# Interface mutations in an antibody Fv modelled against Gp64

The target was Gp64 from Burkholderia, or possibly one domain of it: MSAITDRFEAVDKSGNKYNVVVRQDVIDTSTFAEQSSELGLKEFRLSNGEPLNRVSENVFRLVRSGIEITKV

The starting antibody Fv, numbered sequentially along each chain, was: VH: QVQLVQSGAEVKKPGASVKVSCKASGYTDDDYLMNWVRQAPRQGLEWMGMIYFDNGKTRYAQKFKDRVTMTRDTSTSTVYMELSSLRSEDTAVYYCARQSRYLFEPEHFYWGQGTLVTVSS VL: DIVMTQTPLSLSVTPGQPASISCRSSESLSYRDGYNLLYWYLHKPGQPPQLLIYLASYRASGVPDRFSGSGSGTDFTLKISRVEAEDVGVYYCMQSLVAPLTFGGGTKVEIK

Folding the sequences together gives this model.
Amino acid sequence: MSAITDRFEAVDKSGNKYNVVVRQDVIDTSTFAEQSSELGLKEFRLSNGEPLNRVSENVFRLVRSGIEITKV
Amino acid sequence: QVQLVQSGAEVKKPGASVKVSCKASGYTDDDYLMNWVRQAPRQGLEWMGMIYFDNGKTRYAQKFKDRVTMTRDTSTSTVYMELSSLRSEDTAVYYCARQSRYLFEPEHFYWGQGTLVTVSS
Amino acid sequence: DIVMTQTPLSLSVTPGQPASISCRSSESLSYRDGYNLLYWYLHKPGQPPQLLIYLASYRASGVPDRFSGSGSGTDFTLKISRVEAEDVGVYYCMQSLVAPLTFGGGTKVEIK
Repeated sequence: MSAITDRFEAVDKSGNKYNVVVRQDVIDTSTFAEQSSELGLKEFRLSNGEPLNRVSENVFRLVRSGIEITKV
Repeated sequence: QVQLVQSGAEVKKPGASVKVSCKASGYTDDDYLMNWVRQAPRQGLEWMGMIYFDNGKTRYAQKFKDRVTMTRDTSTSTVYMELSSLRSEDTAVYYCARQSRYLFEPEHFYWGQGTLVTVSS
Repeated sequence: DIVMTQTPLSLSVTPGQPASISCRSSESLSYRDGYNLLYWYLHKPGQPPQLLIYLASYRASGVPDRFSGSGSGTDFTLKISRVEAEDVGVYYCMQSLVAPLTFGGGTKVEIK
């Protein structure tokens, strides 16, 4: 199961704007006494679903085109 | 760029404990897992456990759970692995490995330089 | 625990020739959207392990394009199209789908 946990805008070097969505797995596989997410992996995607590489804290790269975008 | 610097080599006697440190620099993001993996002479890689840096929760391999403790210090971006009741078969190089919690990260794992722990009587 | 089985245990390769290493898992490594949480490392003597391939088929930063990964589910392959002297070392596959993280037994690659 995954949920959207964040949204933000980013821009490329030409000034084009992108809407980024952060999805994270919410895995409740703990025993009764403990709730935890063992590998609550996150992913960044454009609102259209295209996946992004995380290049650095604020810089992302479109997987298909290689375009780099920076969080505003 | 993430860099991991581990504490220096240690020589210990059976029954003692060792505490290895691993200091992270580069990203300021606290949302990662620090794994500990060891390699005994002429053997493969063996996962010992991990710690979530943001909240301090740990998961230990069953083999080590009664002897290993992992902690972290957020103010210094440092994690620690302590292994108690040392035996000669604990002689190994111990690595910290920073694991990304992001699916698409080309540098998903970063490994420290390793810390040799020698246990001899 | 997910058992990772690598073959062969060793390879002796003439420079410039291809090499192929197989990794099989006891359980599927498929994750959301069909991605596989399978990673390949090269461990050279005196150095920490170096990531080569992430998510079964994506090259890590700085890794030459002679390295390629393929496979899905339980069956994965690392290929080196033309082995070079700097490729010597022990290659490991690793899964990160569930703890404990587990590694293949390694494949030693040598130049003959």

All structures were computer models, and all effects on binding were predicted from them rather than measured.

(1) Heavy Y27T with heavy P106E was predicted to bind more strongly than the starting design, the first template. The tyrosine had rested against target S56 and E57, whereas threonine made no lasting contact. In CDR-H3, the proline had lain against target N53, and the glutamate replacing it formed a salt bridge with target R61. This charge pair plausibly outweighed the lost aromatic contact, although the mutations were not tested separately. Both were carried forward in the new template.

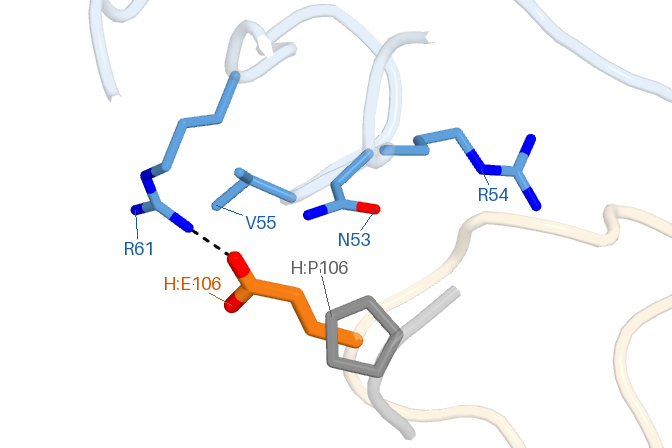
Heavy P106E is shown with the old side chain in gray, the new one in orange, and target N53, R54, V55 and R61 in blue. These views use one predicted model apiece and draw its polar contacts as dashes; only those that persist from model to model count as bonds in the text.

(2) After heavy E105D and light V98R, the binder was expected to hold the target more tightly than the template did. The shorter aspartate preserved the packing and salt bridge with target R54 and added a hydrogen bond from its backbone to target N53. In CDR-L3, arginine reached target E38, where valine had made no consistent contact. Either change could have supplied the gain, and both entered the template.

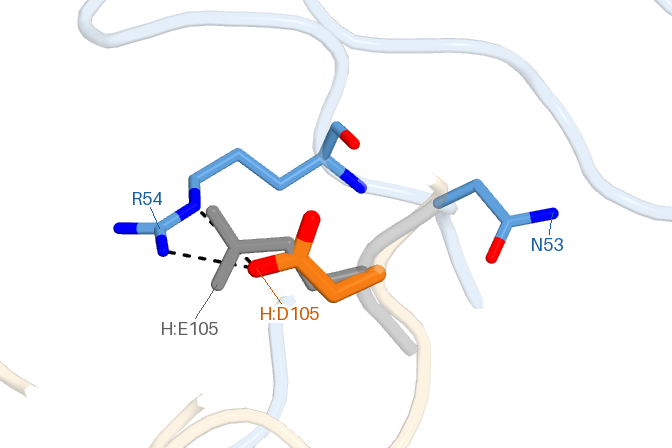
Heavy E105D is shown with target N53 and R54.

(3) Introducing heavy Y52D and light A99T left the predicted affinity about the same. Aspartate lost the tyrosine's hydrogen bond to the backbone of target L39, while threonine, like alanine, only grazed that loop. New packing by heavy L33 against target L39, and by heavy T28 against target R54 and E57, may have compensated. The template was unchanged.

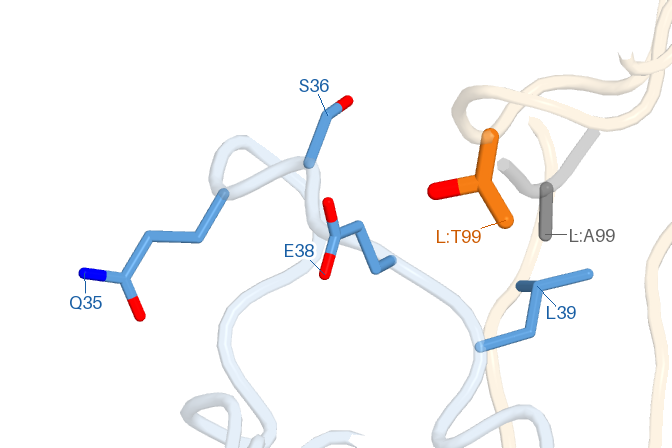
Light A99T is shown with target Q35, S36, E38 and L39.

(4) Light S30L with light R32Y produced looser modelled binding than the template. Serine had only brushed target Q35, so leucine gave up little. Arginine, although close to the positive target R23, had formed a salt bridge with target D25, whereas tyrosine merely skimmed target E43. The bridge between light D33 and target R23 also disappeared. Lost charge pairing was the likely cost, and neither mutation was kept.

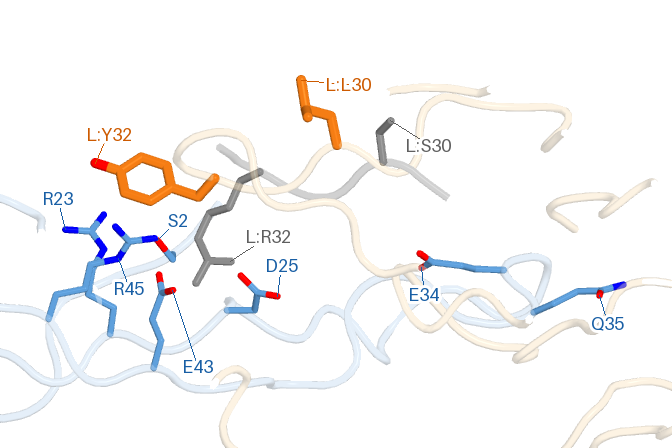
Light R32Y and light S30L are shown with target residues including R23, D25, Q35 and E43.

(5) Heavy R101L alone gave stronger predicted binding than the template. Arginine had donated a hydrogen bond to the backbone of target G40, but had also placed its positive charge beside target K42. Leucine kept the main-chain hydrogen bond with that lysine, and heavy D31 now packed against it, while heavy T28 met target R54 and E57. Relief of repulsion probably mattered more than the arginine's lost contacts. The mutation was adopted.

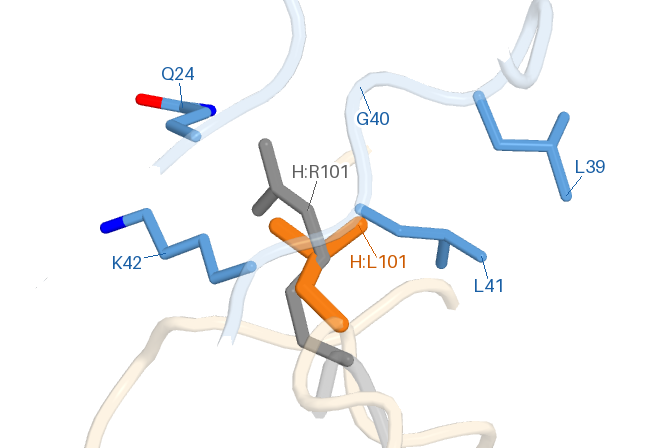
Heavy R101L is shown with target Q24 and L39 to K42.

(6) With heavy Y52R and light A99S, the binder was predicted to hold the target far more loosely. Arginine retained the hydrogen bond to the backbone of target L39 but not the tyrosine's packing there, and heavy M50 lost that leucine too. Serine, like alanine, made only glancing contact. Poorer cover of the hydrophobic target L39 may have contributed, though the pairing left the cause uncertain. The template was retained.

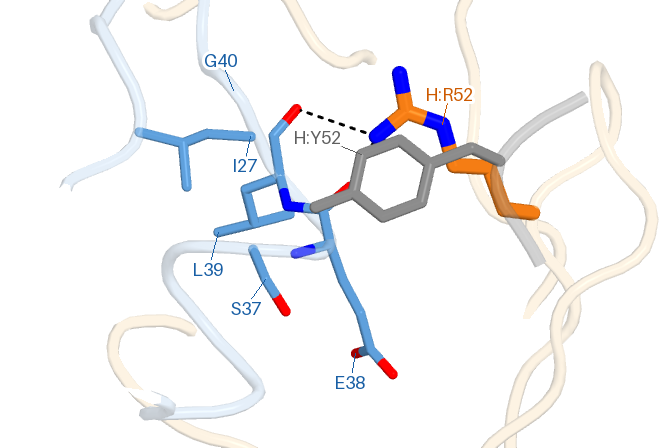
Heavy Y52R is shown with target I27 and S37 to G40.

(7) Introducing heavy Y102R and light Y31L greatly lowered the predicted affinity. Heavy Y102 had lain across target K42, E43, F44 and R54, while light Y31 had hydrogen-bonded to target D25 and packed against it, S36 and S37. The variant could not be placed reliably on the target, so its contacts could not be interpreted. Removing either well-engaged aromatic ring might have been costly, and both mutations were discarded.

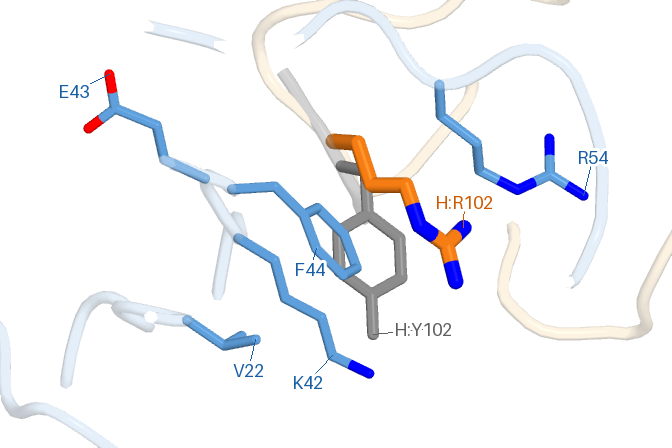
Heavy Y102R is shown with target V22, K42, E43, F44 and R54.

(8) Compared with the template, heavy Y52D with heavy E106S produced much looser computed binding. Aspartate gave up the tyrosine's hydrogen bond and packing at target L39. Serine still bonded to the backbone of target R54, but lost the glutamate's contact with target V55 and salt bridge with target R61. The tolerance of heavy Y52D in variant 3 pointed toward the glutamate's loss, although both template and partner mutation had differed there. Neither change was kept.

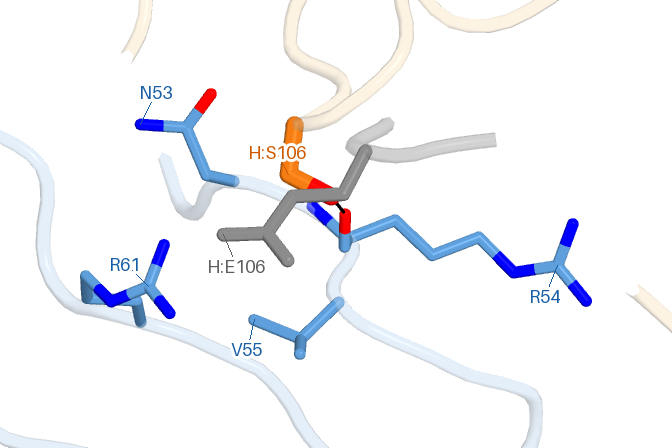
Heavy E106S is shown with target N53, R54, V55 and R61.

(9) Heavy Y102D alone was predicted to bind far more weakly than the template. Aspartate still touched target K42, F44 and R54, but no longer E43, and heavy T28 and D31 lost packing contacts. Despite the basic residues nearby, it formed no salt bridge. The site therefore seemed to favor a broad ring against target F44 and the aliphatic stems of its charged neighbors. The tyrosine stayed.

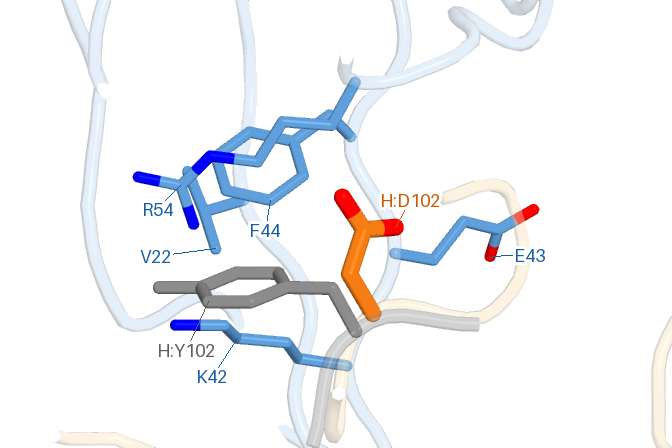
Heavy Y102D is shown with target V22, K42, E43, F44 and R54.

(10) After heavy L103I and heavy F104L, the modelled binder held the target more tightly than the template did. Isoleucine preserved the packing against target L41 and E43 and the main-chain bond with target K42. Leucine exchanged the phenylalanine's contacts with target P51 and V63 for target L52, while still touching N53 and bonding to the backbone of R54. Heavy R59 also gained a hydrogen bond to the backbone of target S36. The aliphatic pair may have seated CDR-H3 better against the target's strands, and the two entered the template together.

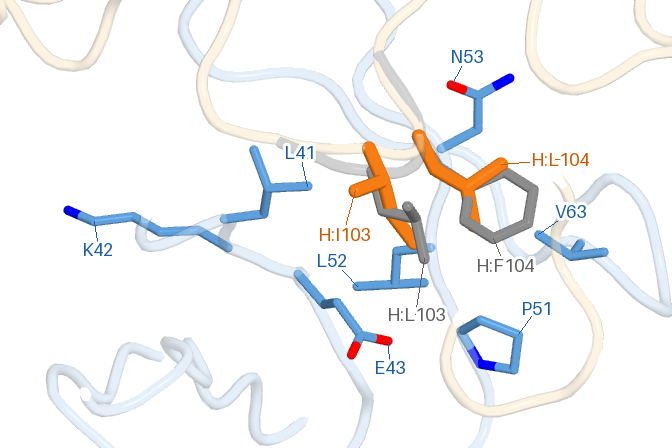
Heavy L103I and heavy F104L are shown with target L41 to E43, P51 to N53, and V63.

(11) Introducing heavy K57R kept the expected affinity about level. Lysine had made no persistent contact, and arginine only brushed target I27 and T29. The exchange preserved the charge at a peripheral position, which probably explained its lack of effect. It was not carried forward.

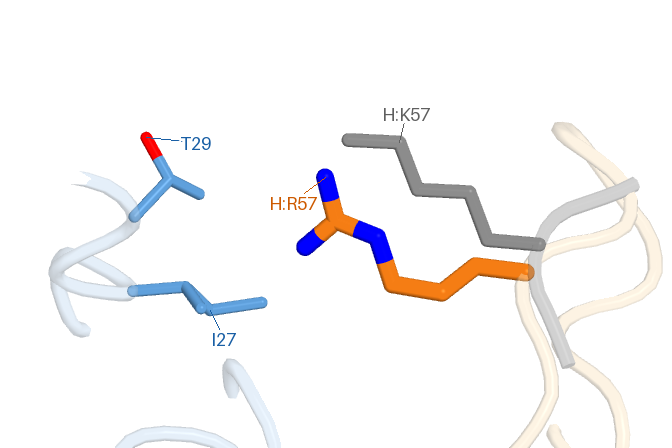
Heavy K57R is shown with target I27 and T29.

(12) Heavy R59Y with heavy Y102R produced far looser predicted binding than the template. At heavy position 59, hydrogen bonds to the backbone of target S36 and E38 gave way to a hydrogen bond and packing with target Q35. Heavy R102 still met target F44 and R54, but lost K42 and E43 and brought like charge close to R54. This agreed with the preference for tyrosine in variant 9, though heavy R59Y could have shared the cost. Both were rejected.

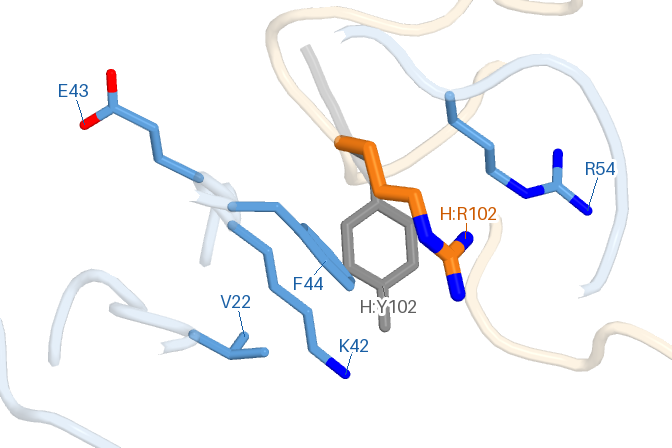
Heavy Y102R is shown among target V22, K42, E43, F44 and R54.

(13) Heavy Y52T with heavy D105W was computed to bind much more weakly than the template. Threonine lost the tyrosine's hold on target L39. Tryptophan still lay against target R54, but without the aspartate's salt bridge or backbone hydrogen bond to target N53. Heavy Y102 also lost contact with target E43 and R54, suggesting that the bulky indole had disturbed its own loop. The template stood.

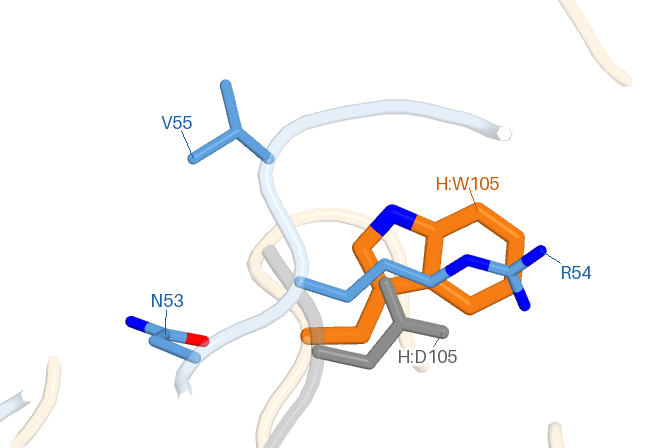
Heavy D105W is shown with target N53, R54 and V55.

(14) After heavy M50Y and heavy Q99I, the binder was expected to hold the target more loosely. Tyrosine packed against target L39 as methionine had, while isoleucine lost the glutamine's faint contact with it. Heavy Y52, though unmutated, lost both its hydrogen bond and its packing there, perhaps through crowding by the new ring. Neither mutation was adopted.

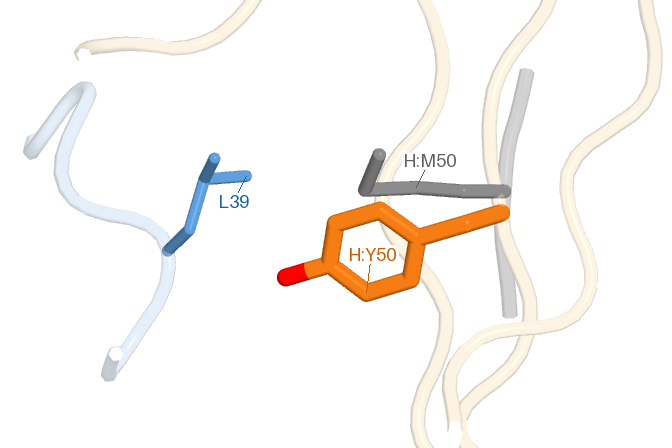
Heavy M50Y is shown with target L39.

(15) Introducing heavy L33P and heavy L101E sharply lowered the predicted affinity. Glutamate added a salt bridge to the leucine's contacts with target K42, but heavy D31 lost its own bridge to that lysine, and the binder shifted on the target. Proline gave up only a marginal contact with target L39, although it may also have distorted the CDR-H1 backbone. The new charge pair apparently just displaced an existing one. The variant was set aside.

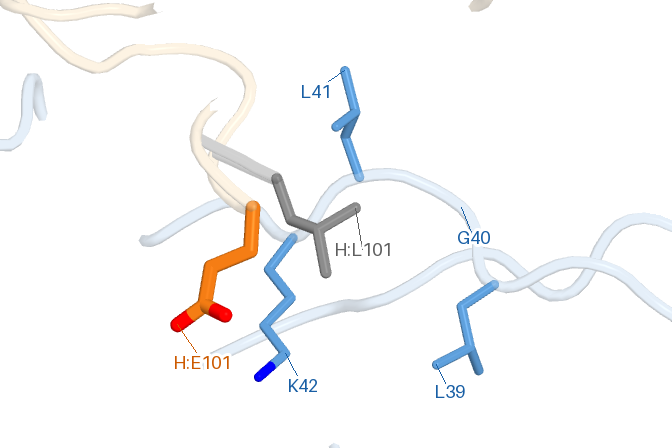
Heavy L101E is shown with target L39, G40, L41 and K42.

(16) Relative to the template, heavy L101D with light R98Y produced much looser modelled binding. Aspartate kept the leucine's contacts and formed a salt bridge with target K42, yet heavy D31, Y52 and Y102 each lost some packing. Light Y98 still lay against target S37 but lacked the arginine's hydrogen bond to it. The added bridge evidently did not offset these losses, and the template was kept.

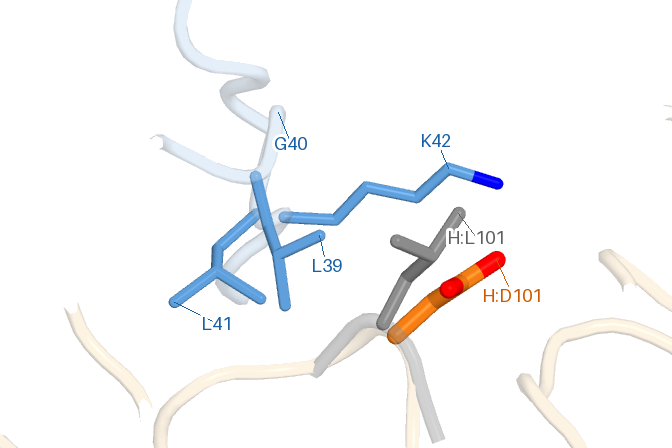
Heavy L101D is shown with target L39, G40, L41 and K42.

(17) Heavy L101I with light R98N was predicted to bind far more weakly than the template. Isoleucine reproduced the leucine's contacts with target K42, whereas asparagine lost the arginine's hydrogen bond and packing at target S37 and only grazed target S36. This suggested a role for light R98. However, heavy D31, M50 and Y52 also lost contacts, so an effect of the β-branched isoleucine could not be excluded. Neither change was retained.

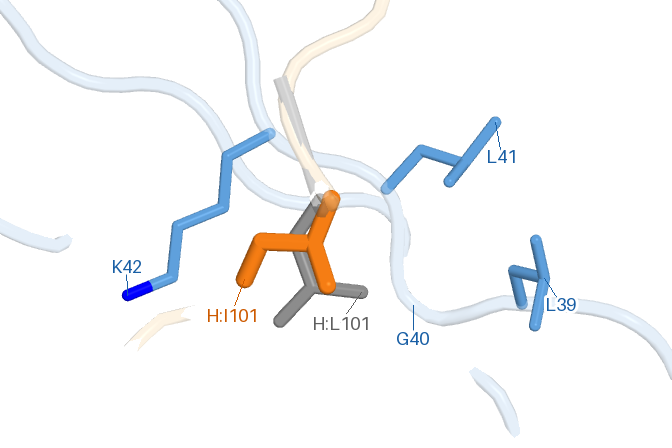
Heavy L101I is shown with target L39, G40, L41 and K42.

(18) After heavy E106P and light R98Q, the modelled binder held the target much more loosely than the template did. Proline, which has neither a charge nor an amide hydrogen, lost the hydrogen bonds to target N53 and R54, the packing against V55 and the salt bridge with R61. Glutamine touched target S37 without the arginine's hydrogen bond. Both losses plausibly contributed, and the variant was dropped.

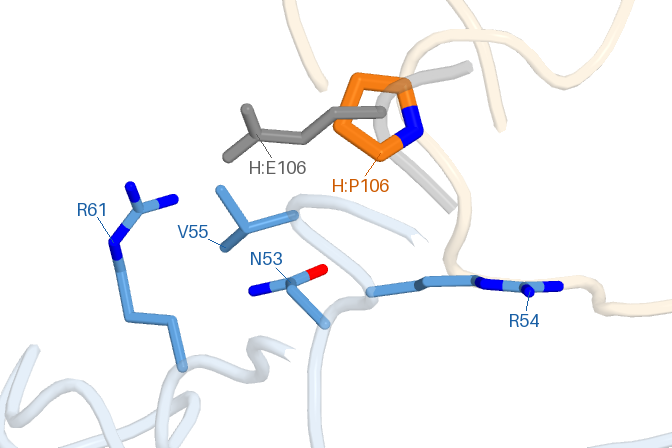
Heavy E106P is shown with target N53, R54, V55 and R61.

The best design overall was variant 10, which carried heavy Y27T, R101L, L103I, F104L, E105D and P106E together with light V98R. It was predicted to bind far more strongly than the starting design, and its interface was modelled with confidence.

Its sequence was: VH: QVQLVQSGAEVKKPGASVKVSCKASGTTDDDYLMNWVRQAPRQGLEWMGMIYFDNGKTRYAQKFKDRVTMTRDTSTSTVYMELSSLRSEDTAVYYCARQSLYILDEEHFYWGQGTLVTVSS VL: DIVMTQTPLSLSVTPGQPASISCRSSESLSYRDGYNLLYWYLHKPGQPPQLLIYLASYRASGVPDRFSGSGSGTDFTLKISRVEAEDVGVYYCMQSLRAPLTFGGGTKVEIK

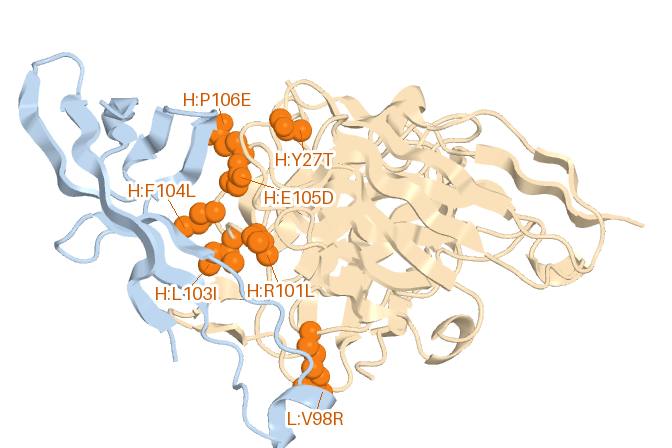
The whole final complex is shown with the target in pale blue, the binder in pale orange, and the side chains that differ from the start as orange spheres.

Overall, the predictions favored an interface carried by heavy positions 101 to 106, whose backbone bonded to the target's strands at K42 and R54. The clearest preferences, each isolated by a single mutation, were for leucine over arginine at heavy 101 and tyrosine over aspartate at heavy 102. Paired mutations supported aliphatic side chains at heavy 103 and 104, aspartate at heavy 105 facing target R54, and glutamate at heavy 106 facing target R61. Around this core, the models favored keeping heavy M50 and Y52 against target L39, light R98 and heavy R59 hydrogen-bonded to the target's S36 to E38 loop, and light Y31 and R32 at target D25, although heavy Y52 had been dispensable in one earlier setting.

The predictions argued against placing positive charge at heavy 101 or 102, beside target K42 and R54, and against removing the ring at heavy 102 or the acids at heavy 105 and 106. Variants with an acid at heavy 101, each carrying a second mutation, also fared poorly despite forming a salt bridge. A new charge pair appeared most useful where it engaged a previously unpaired target residue and left the surrounding contacts largely intact.